# Side-chain substitutions in a minibinder against a staphylobilin-producing heme oxygenase

The target is a staphylobilin-producing heme oxygenase from Bacillales, a bacterial enzyme that degrades heme to release iron. Its binding site combines a face of β-sheet with neighboring helices and loops.

Target sequence: MFIVTNTIRVKSGHGHELEERFRNPKTVHEFPGFVRMQLLKTQDTTDHEEYVVSTTWEGKEFFEKWVESDSFKGAHAKRRESKEPSTILGNSLHTYEVVVEHLPA

Starting minibinder, 79 residues: QLYPLSERTKRDLRNMAKSMIILDKMMGGSGEAYPVRMNQAEEYLREVRKEEGLPMSEKQIEDNADVMYDKGLEELKNQ

This is the structural model for those sequences.
Amino acid sequence: MFIVTNTIRVKSGHGHELEERFRNPKTVHEFPGFVRMQLLKTQDTTDHEEYVVSTTWEGKEFFEKWVESDSFKGAHAKRRESKEPSTILGNSLHTYEVVVEHLPA
Amino acid sequence: QLYPLSERTKRDLRNMAKSMIILDKMMGGSGEAYPVRMNQAEEYLREVRKEEGLPMSEKQIEDNADVMYDKGLEELKNQ
Repeated sequence: MFIVTNTIRVKSGHGHELEERFRNPKTVHEFPGFVRMQLLKTQDTTDHEEYVVSTTWEGKEFFEKWVESDSFKGAHAKRRESKEPSTILGNSLHTYEVVVEHLPA
Repeated sequence: QLYPLSERTKRDLRNMAKSMIILDKMMGGSGEAYPVRMNQAEEYLREVRKEEGLPMSEKQIEDNADVMYDKGLEELKNQ
């Protein structure tokens, strides 16, 4: 199994906006090899709120094919002239191979 | 034209762009990736400028952030 995380720092008091975005239906769960998506809220943070979007795939190749799909509409959008402040302070992406797993009996 | 950033700084900016584009895609392709990423990249470059004492102008910050967004998107399309 292959896991991709996107760790998101959000301005204090604005985390609920991100949570609401993820409550809406997503199309990624329809792609081959998708296992699950979880939005995690990091506990005990100060100065900001932190979330982790965790996606689990049957293998790296399934994630890569999803990234390559024609779902780049937002990335191809014309550049906007206004720069409205974002409540997202920063994010980072990490990838993992699951090397050990324990499940309930 | 571009300020000659270190390879590490350029890599960080490309990775920031890729991470935000993937996040936007996970959220259904809202179109937020470019303006959100530009703000984050510009703030990162201002921090680098301050820490390293670089004579990088605000225009150079904007131009570098924009070019590195395009490079990050290119990398995602070609993987």

The binder has three helices. Helix 1 sets Ile22, Leu23, Met26 and Met27 against the target's sheet and adjacent helices, helix 2 meets a long target loop, and helix 3 lies beside target Phe72.

All structures and outcomes here are computed, and none has been confirmed by experiment. Substitutions are always in the binder, and each mutant is compared with its parent, the best design up to that point.

## Gly31Asn, Glu42Lys, Tyr44Phe and Lys77Met

The mutant carrying Gly31Asn, Glu42Lys, Tyr44Phe and Lys77Met comes out about level with the parent in the prediction. Asn31 reaches target Lys78, and Met77 rests against target Glu68 and Phe72, but Glu42's salt bridge to target Lys83 is lost. These changes may cancel, or each may matter little. The parent is kept.

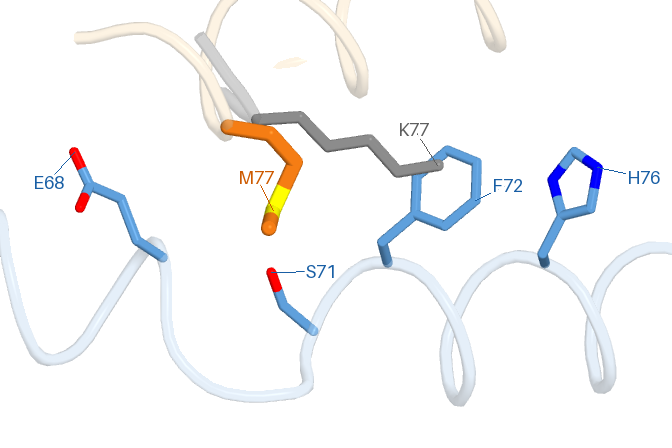
Lys77Met beside target Glu68 and Phe72, with the old side chain gray, the new one orange and target residues blue. Dashes in these pictures mark polar contacts in a single prediction; the text follows the consensus of the predictions, so the two can differ.

## Ile22Glu

Ile22Glu is computed to be strongly unfavorable. In the parent, Ile22 makes hydrophobic contact with target Leu93, whereas the mutant cannot be placed reliably on the target. The likely cost is stripping water from a carboxylate in a nonpolar setting.

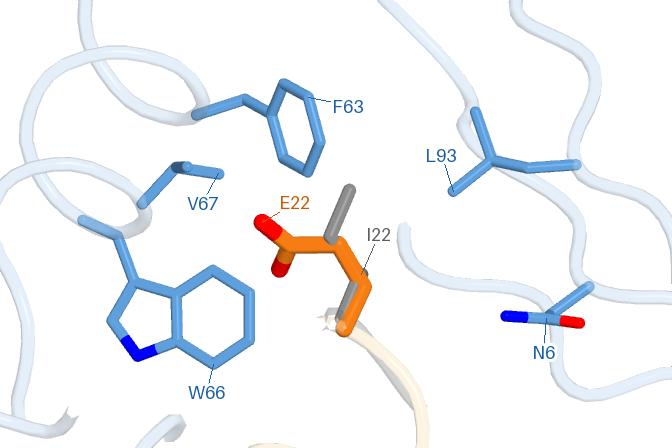
Ile22Glu, overlaid on the parent's pose, among target Phe63, Trp66, Val67 and Leu93.

## Met26Asp, Ser30Asp, Glu62Asp and Leu76Val

Together, Met26Asp, Ser30Asp, Glu62Asp and Leu76Val come out far behind in the prediction, and no dependable complex emerges. The parent's Met26 sits among target Met37, Val53 and Trp66, where a short, charged side chain would probably fit poorly. Shortening Leu76, which touches target Val67 and Phe72, may also contribute.

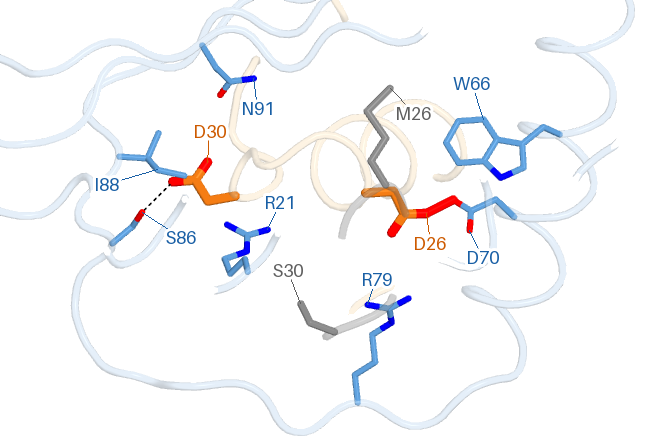
Met26Asp and Ser30Asp, shown with target Arg21, Trp66, Ile88 and Asn91.

## Ile22Asp and Leu73Phe

The pair Ile22Asp and Leu73Phe is computed to be very unfavorable, leaving the binder's position uncertain. The resemblance to Ile22Glu suggests that position 22 does not tolerate an acid, although the added bulk at position 73, next to target Phe72, cannot be excluded as a cause.

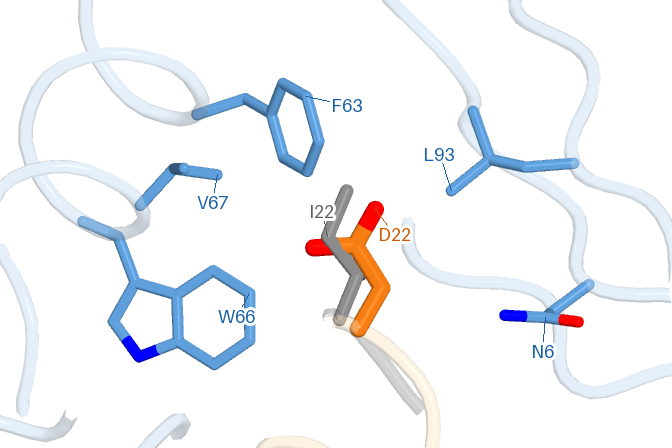
Ile22Asp, overlaid on the parent's pose, with target Phe63, Trp66, Val67 and Leu93.

## Lys77Gln

Lys77Gln is computed to be roughly neutral. Glutamine touches target Phe72, where lysine had no consistent partner. As with methionine at this position, an added contact brings no evident advantage, and the starting design remains the parent.

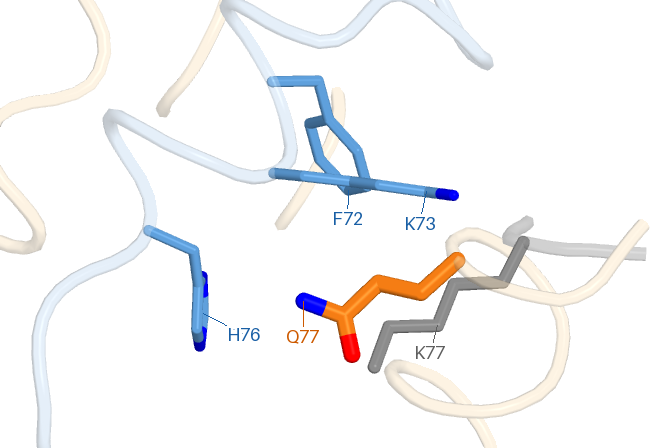
Lys77Gln near target Phe72, Lys73 and His76.

## Lys25Tyr, Val36Ser, Glu62Ser and Gln79Asn

With Lys25Tyr, Val36Ser, Glu62Ser and Gln79Asn, the mutant comes out behind in the prediction and lacks a well-defined binding mode. The parent's Lys25 lies along target Trp66 and Val67 while hydrogen bonding to target Ser69 and the Trp66 backbone. A rigid ring may be unable to do both jobs. Glu62's salt bridge to target Lys83 is also removed.

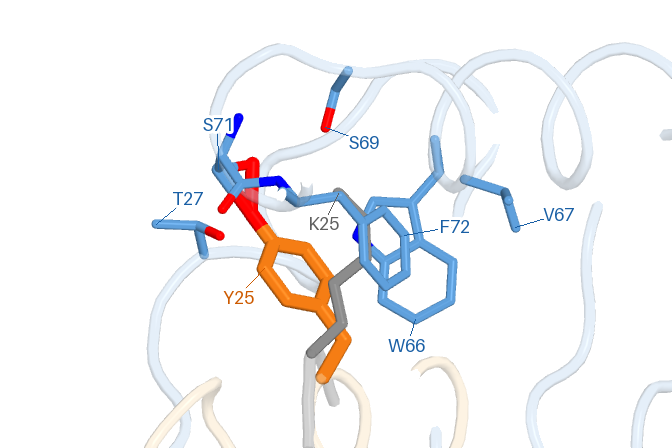
Lys25Tyr with target Trp66, Val67, Ser69 and Ser71.

## Asp24Thr and Lys25Phe

Combining Asp24Thr with Lys25Phe puts the mutant far behind in the prediction, without a trustworthy placement. Asp24 has no regular target contact, so suspicion falls mainly on Phe25, whose side chain cannot donate lysine's hydrogen bonds.

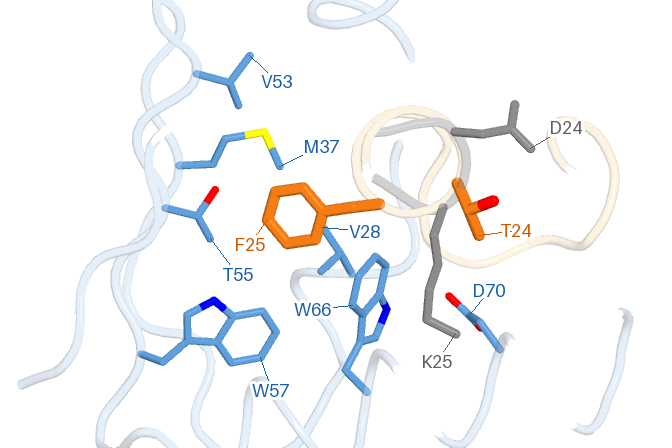
Lys25Phe and Asp24Thr, shown with target Met37, Trp57, Trp66 and Asp70.

## Ser19Glu and Met27Thr

Ser19Glu with Met27Thr is computed to be unfavorable, and the complex is poorly defined. Ser19 lies close to the sheet, hydrogen bonding with target Asn6, Asn91 and the Leu93 backbone, so glutamate may crowd it. Equally, threonine may be too short to replace Met27 against target Arg21 and Phe22.

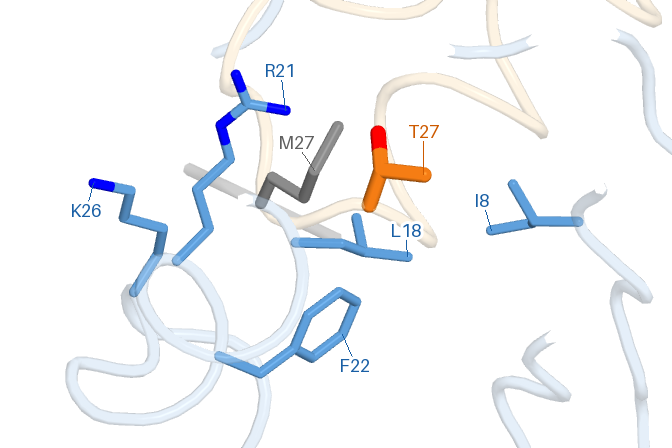
Met27Thr beside target Leu18, Arg21 and Phe22.

## Glu32Trp, Val36Gln, Tyr69Leu and Leu73Trp

The set Glu32Trp, Val36Gln, Tyr69Leu and Leu73Trp comes out behind in the prediction. It removes the acid that pairs with target Arg21 and enlarges the side chains facing target Ser86 and Phe72. Without a reliable model of the complex, lost attraction cannot be distinguished from crowding.

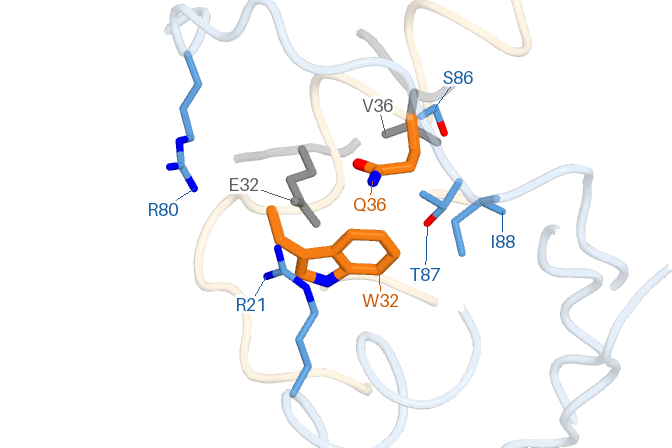
Val36Gln and Glu32Trp with target Arg21, Ser86 and Ile88.

## Leu23Tyr

Leu23Tyr is computed to be unfavorable. Leucine fits against target Asn6 and Ile8, while the tyrosine mutant finds no convincing placement. The space over the sheet probably suits an aliphatic group better than a longer ring with a polar tip.

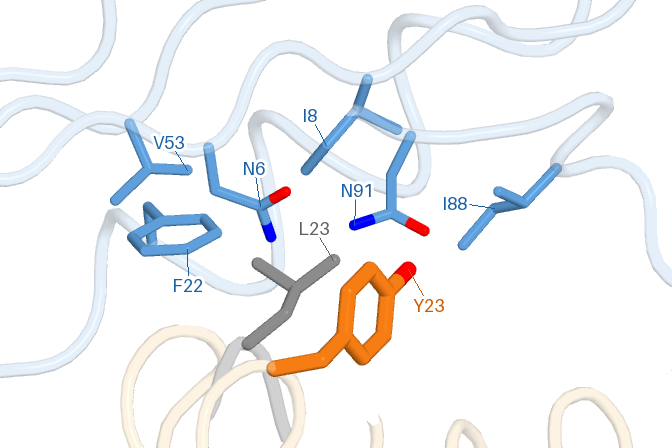
Leu23Tyr among target Asn6, Ile8, Phe22 and Val53.

## Met20Phe and Met26Gln

The mutant with Met20Phe and Met26Gln comes out ahead in the prediction and becomes the parent. Phe20 retains the contact with target Asn91 and extends to target Ile88. Gln26 keeps methionine's packing against target Met37, Val53 and Trp66, adds target Phe22, and hydrogen bonds to target Asn6 and Thr55. Nearby, binder Asn15 takes over from Ser19 in bonding to the backbone of target Leu93.

The pocket around position 26 has polar groups among its hydrophobic walls. Glutamine plausibly suits it by offering nearly methionine's reach with a neutral amide, whereas aspartate is shorter and charged. Because the substitutions arrive together, however, neither can take sole credit.

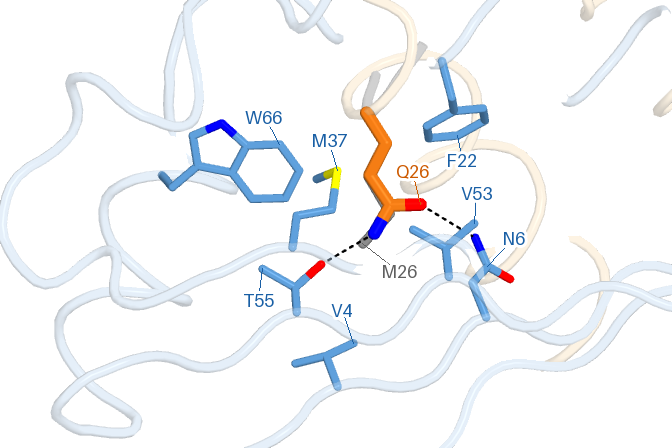
Met26Gln surrounded by target Asn6, Phe22, Met37, Val53, Thr55 and Trp66.

## Asn39Arg

Asn39Arg is computed to be favorable and is carried forward. Asn39 has no lasting target contact, and arginine only grazes target Ser86, while binder Ile22 gains contact with target Val67. The gain belongs to this single substitution, but its own contacts do not explain it.

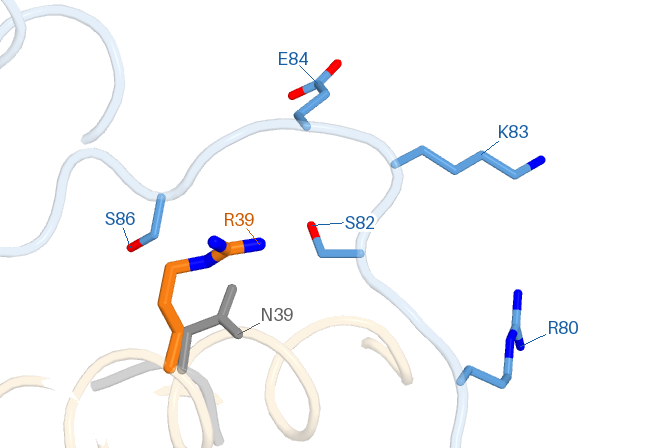
Asn39Arg near target Ser82, Lys83, Glu84 and Ser86.

## Tyr34Trp and Arg39Leu

Tyr34Trp plus Arg39Leu falls far behind in the prediction. The ring at position 34 moves from target Arg79 to Ala75, and Leu39 merely brushes the target loop. Binder Asn15 and Met16 also lose hydrogen bonds to the sheet, which suggests that changes in helix 2 can disturb the seating of helix 1.

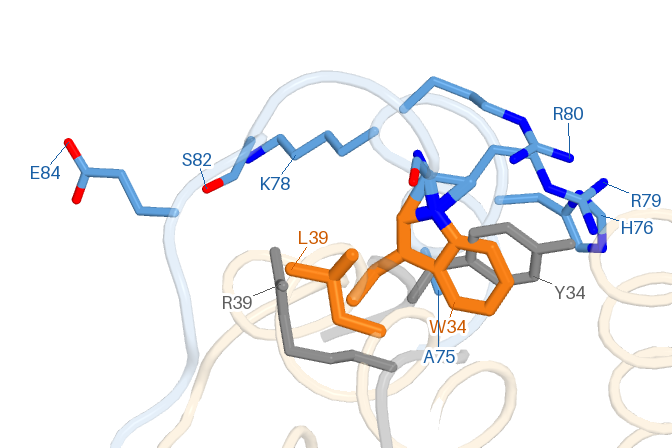
Tyr34Trp and Arg39Leu with target Ala75, Arg79, Ser82 and Glu84.

## Leu23Ile, Lys25Ser, Met27Glu and Tyr34His

As a group, Leu23Ile, Lys25Ser, Met27Glu and Tyr34His are computed to be highly unfavorable, with no secure binding geometry. Each alters an interface residue. Serine lacks lysine's reach, and glutamate brings charge to a position that touches target Phe22, but the individual effects cannot be separated.

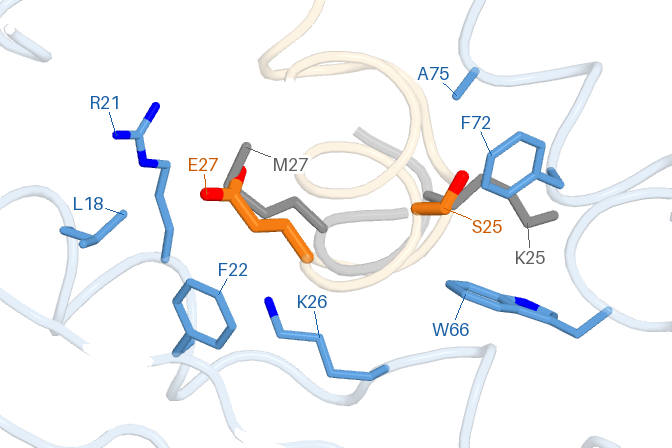
Lys25Ser and Met27Glu with target Leu18, Arg21, Phe22 and Trp66.

## Gly31Asp

Gly31Asp comes out far behind in the prediction. Neither residue holds a contact with the target, yet binder Asn15, Met16 and Ser19 all lose hydrogen bonds to the sheet. Glycine may allow a loop shape that positions helix 1. Asparagine was tolerated here in an earlier combination, though, so the added charge may matter more than the lost flexibility.

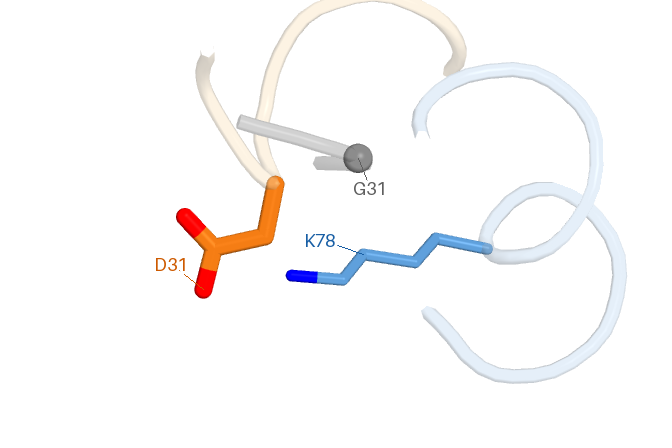
Gly31Asp shown with target Lys78.

## Arg8Lys, Phe20Met, Glu47Lys and Met68Glu

The combination of Arg8Lys, Phe20Met, Glu47Lys and Met68Glu is computed to be favorable and becomes the parent. Positions 8, 47 and 68 make no persistent target contact, and the restored Met20 keeps target Asn91 but gives up Ile88. Elsewhere, binder Lys25 trades its contacts with target Ser71 for a salt bridge to Asp70, the Ser30 backbone bonds to target Arg21, and Glu32 bonds to target Ser86.

Which substitution drives this rearrangement is unclear. Phenylalanine at position 20 is evidently dispensable in this background, which hints that Gln26 was the more useful member of the earlier pair.

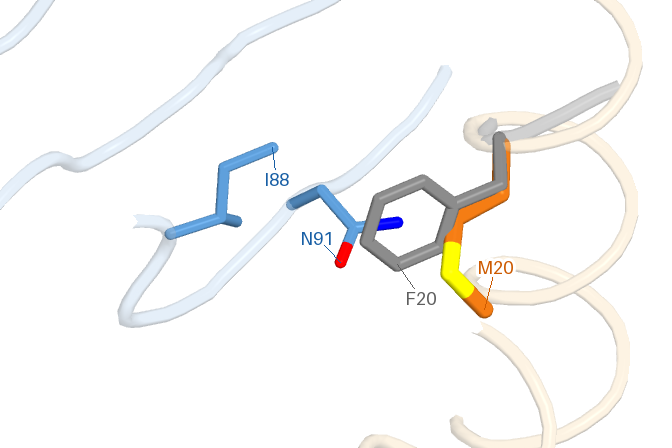
Phe20Met beside target Ile88 and Asn91.

## Asn15Ile, Lys25Phe, Gln26Met and Arg39Pro

The prediction places the mutant with Asn15Ile, Lys25Phe, Gln26Met and Arg39Pro far behind the parent. The binder shifts, Ile15 leaves the sheet, and Met26 lacks glutamine's hydrogen bond to target Asn6. Phe25 lies against target Trp66, Phe72 and His76 but forfeits lysine's hydrogen bonds and salt bridge, while Pro39 meets target Ser86 and Leu89. The new packing apparently does not compensate for the lost polar interactions.

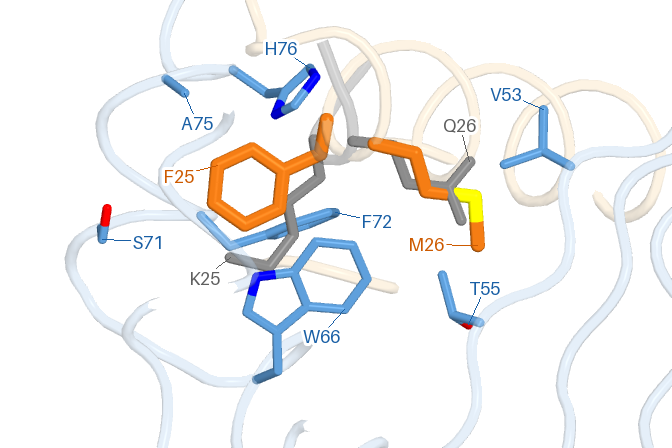
Gln26Met and Lys25Phe with target Val53, Thr55, Trp66, Phe72 and His76.

## Glu32His and Tyr34Asn

Glu32His with Tyr34Asn is computed to be strongly unfavorable. In the parent, Glu32 bonds to target Ser86, and Tyr34 rests on target His76 and Lys78 while pairing its backbone with that of target Ala77. Both replacements make only glancing contact, and the binder moves, probably because its hold on the target loop is loosened.

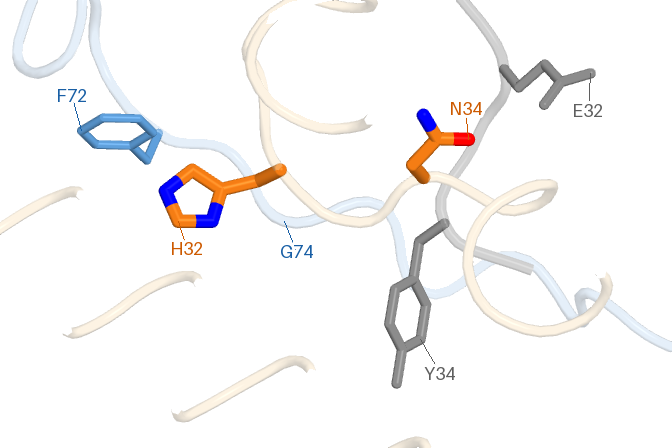
Glu32His and Tyr34Asn near target Phe72 and Gly74, with the parent overlaid on the mutant's pose.

## Gly31Gln, Glu32Ser, Tyr34Arg and Leu73Phe

The mutant bearing Gly31Gln, Glu32Ser, Tyr34Arg and Leu73Phe comes out behind in the prediction, so the parent stands. None of the new residues engages the target consistently. The loop contacts of Glu32 and Tyr34 disappear, as does Leu73's packing against target Phe72 and Ala75, and binder Tyr69 also lets go of Ala75. This again suggests that contact with the target loop matters.

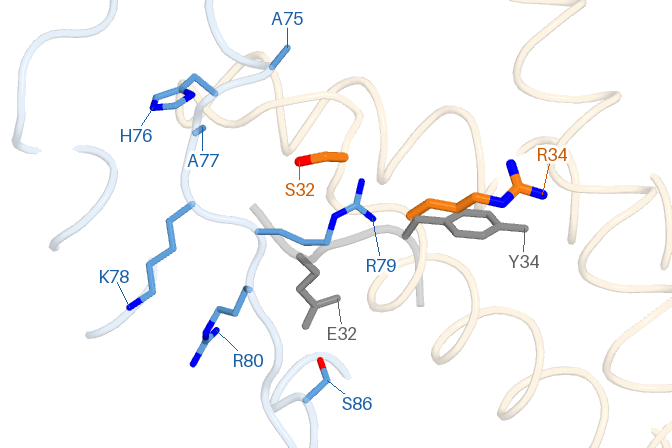
Tyr34Arg and Glu32Ser with target His76, Ala77, Lys78 and Ser86.

## The final design: Arg8Lys, Met26Gln, Asn39Arg, Glu47Lys and Met68Glu

The best design carries these five substitutions, with position 20 back at methionine. It comes out far ahead of the starting design in the prediction, and its interface is modelled with confidence.

Final sequence: QLYPLSEKTKRDLRNMAKSMIILDKQMGGSGEAYPVRMRQAEEYLRKVRKEEGLPMSEKQIEDNADVEYDKGLEELKNQ

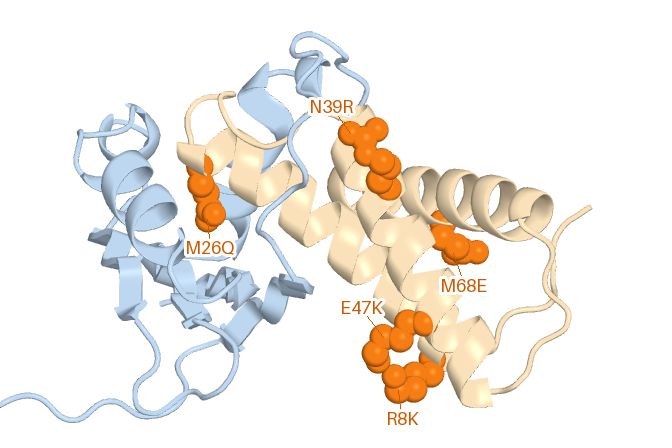
The final complex, with the target pale blue, the binder pale orange and side chains that differ from the start as orange spheres.

## What the target wants from a binder

The predictions favor a first helix that combines hydrophobic packing with well-placed polar groups. Ile22 fits against target Phe63, Trp66, Val67 and Leu93, while Leu23 and Met27 meet target Phe22. Asn15 and the small Ser19 hydrogen bond to the sheet. Position 26 appears best served by a neutral amide that reaches target Asn6, and position 25 by lysine, which packs along target Trp66 and pairs with Asp70. Both preferences are inferred from mutants with several substitutions.

Beyond that helix, the predictions favor arginine over asparagine at position 39, and they support keeping Gly31, with Glu32 and Tyr34 against the target loop and Leu73 and Leu76 beside target Phe72. Positions 20 and 77 appear more permissive.

They disfavor acids at positions 22 and 31, and probably 26, along with tyrosine at 23. Every mutant with an aromatic ring at 25 or 73, or a replacement for Tyr34, also comes out behind, although always with other substitutions present. At this site, the predictions generally favor preserving close fits and hydrogen bonds over adding bulk.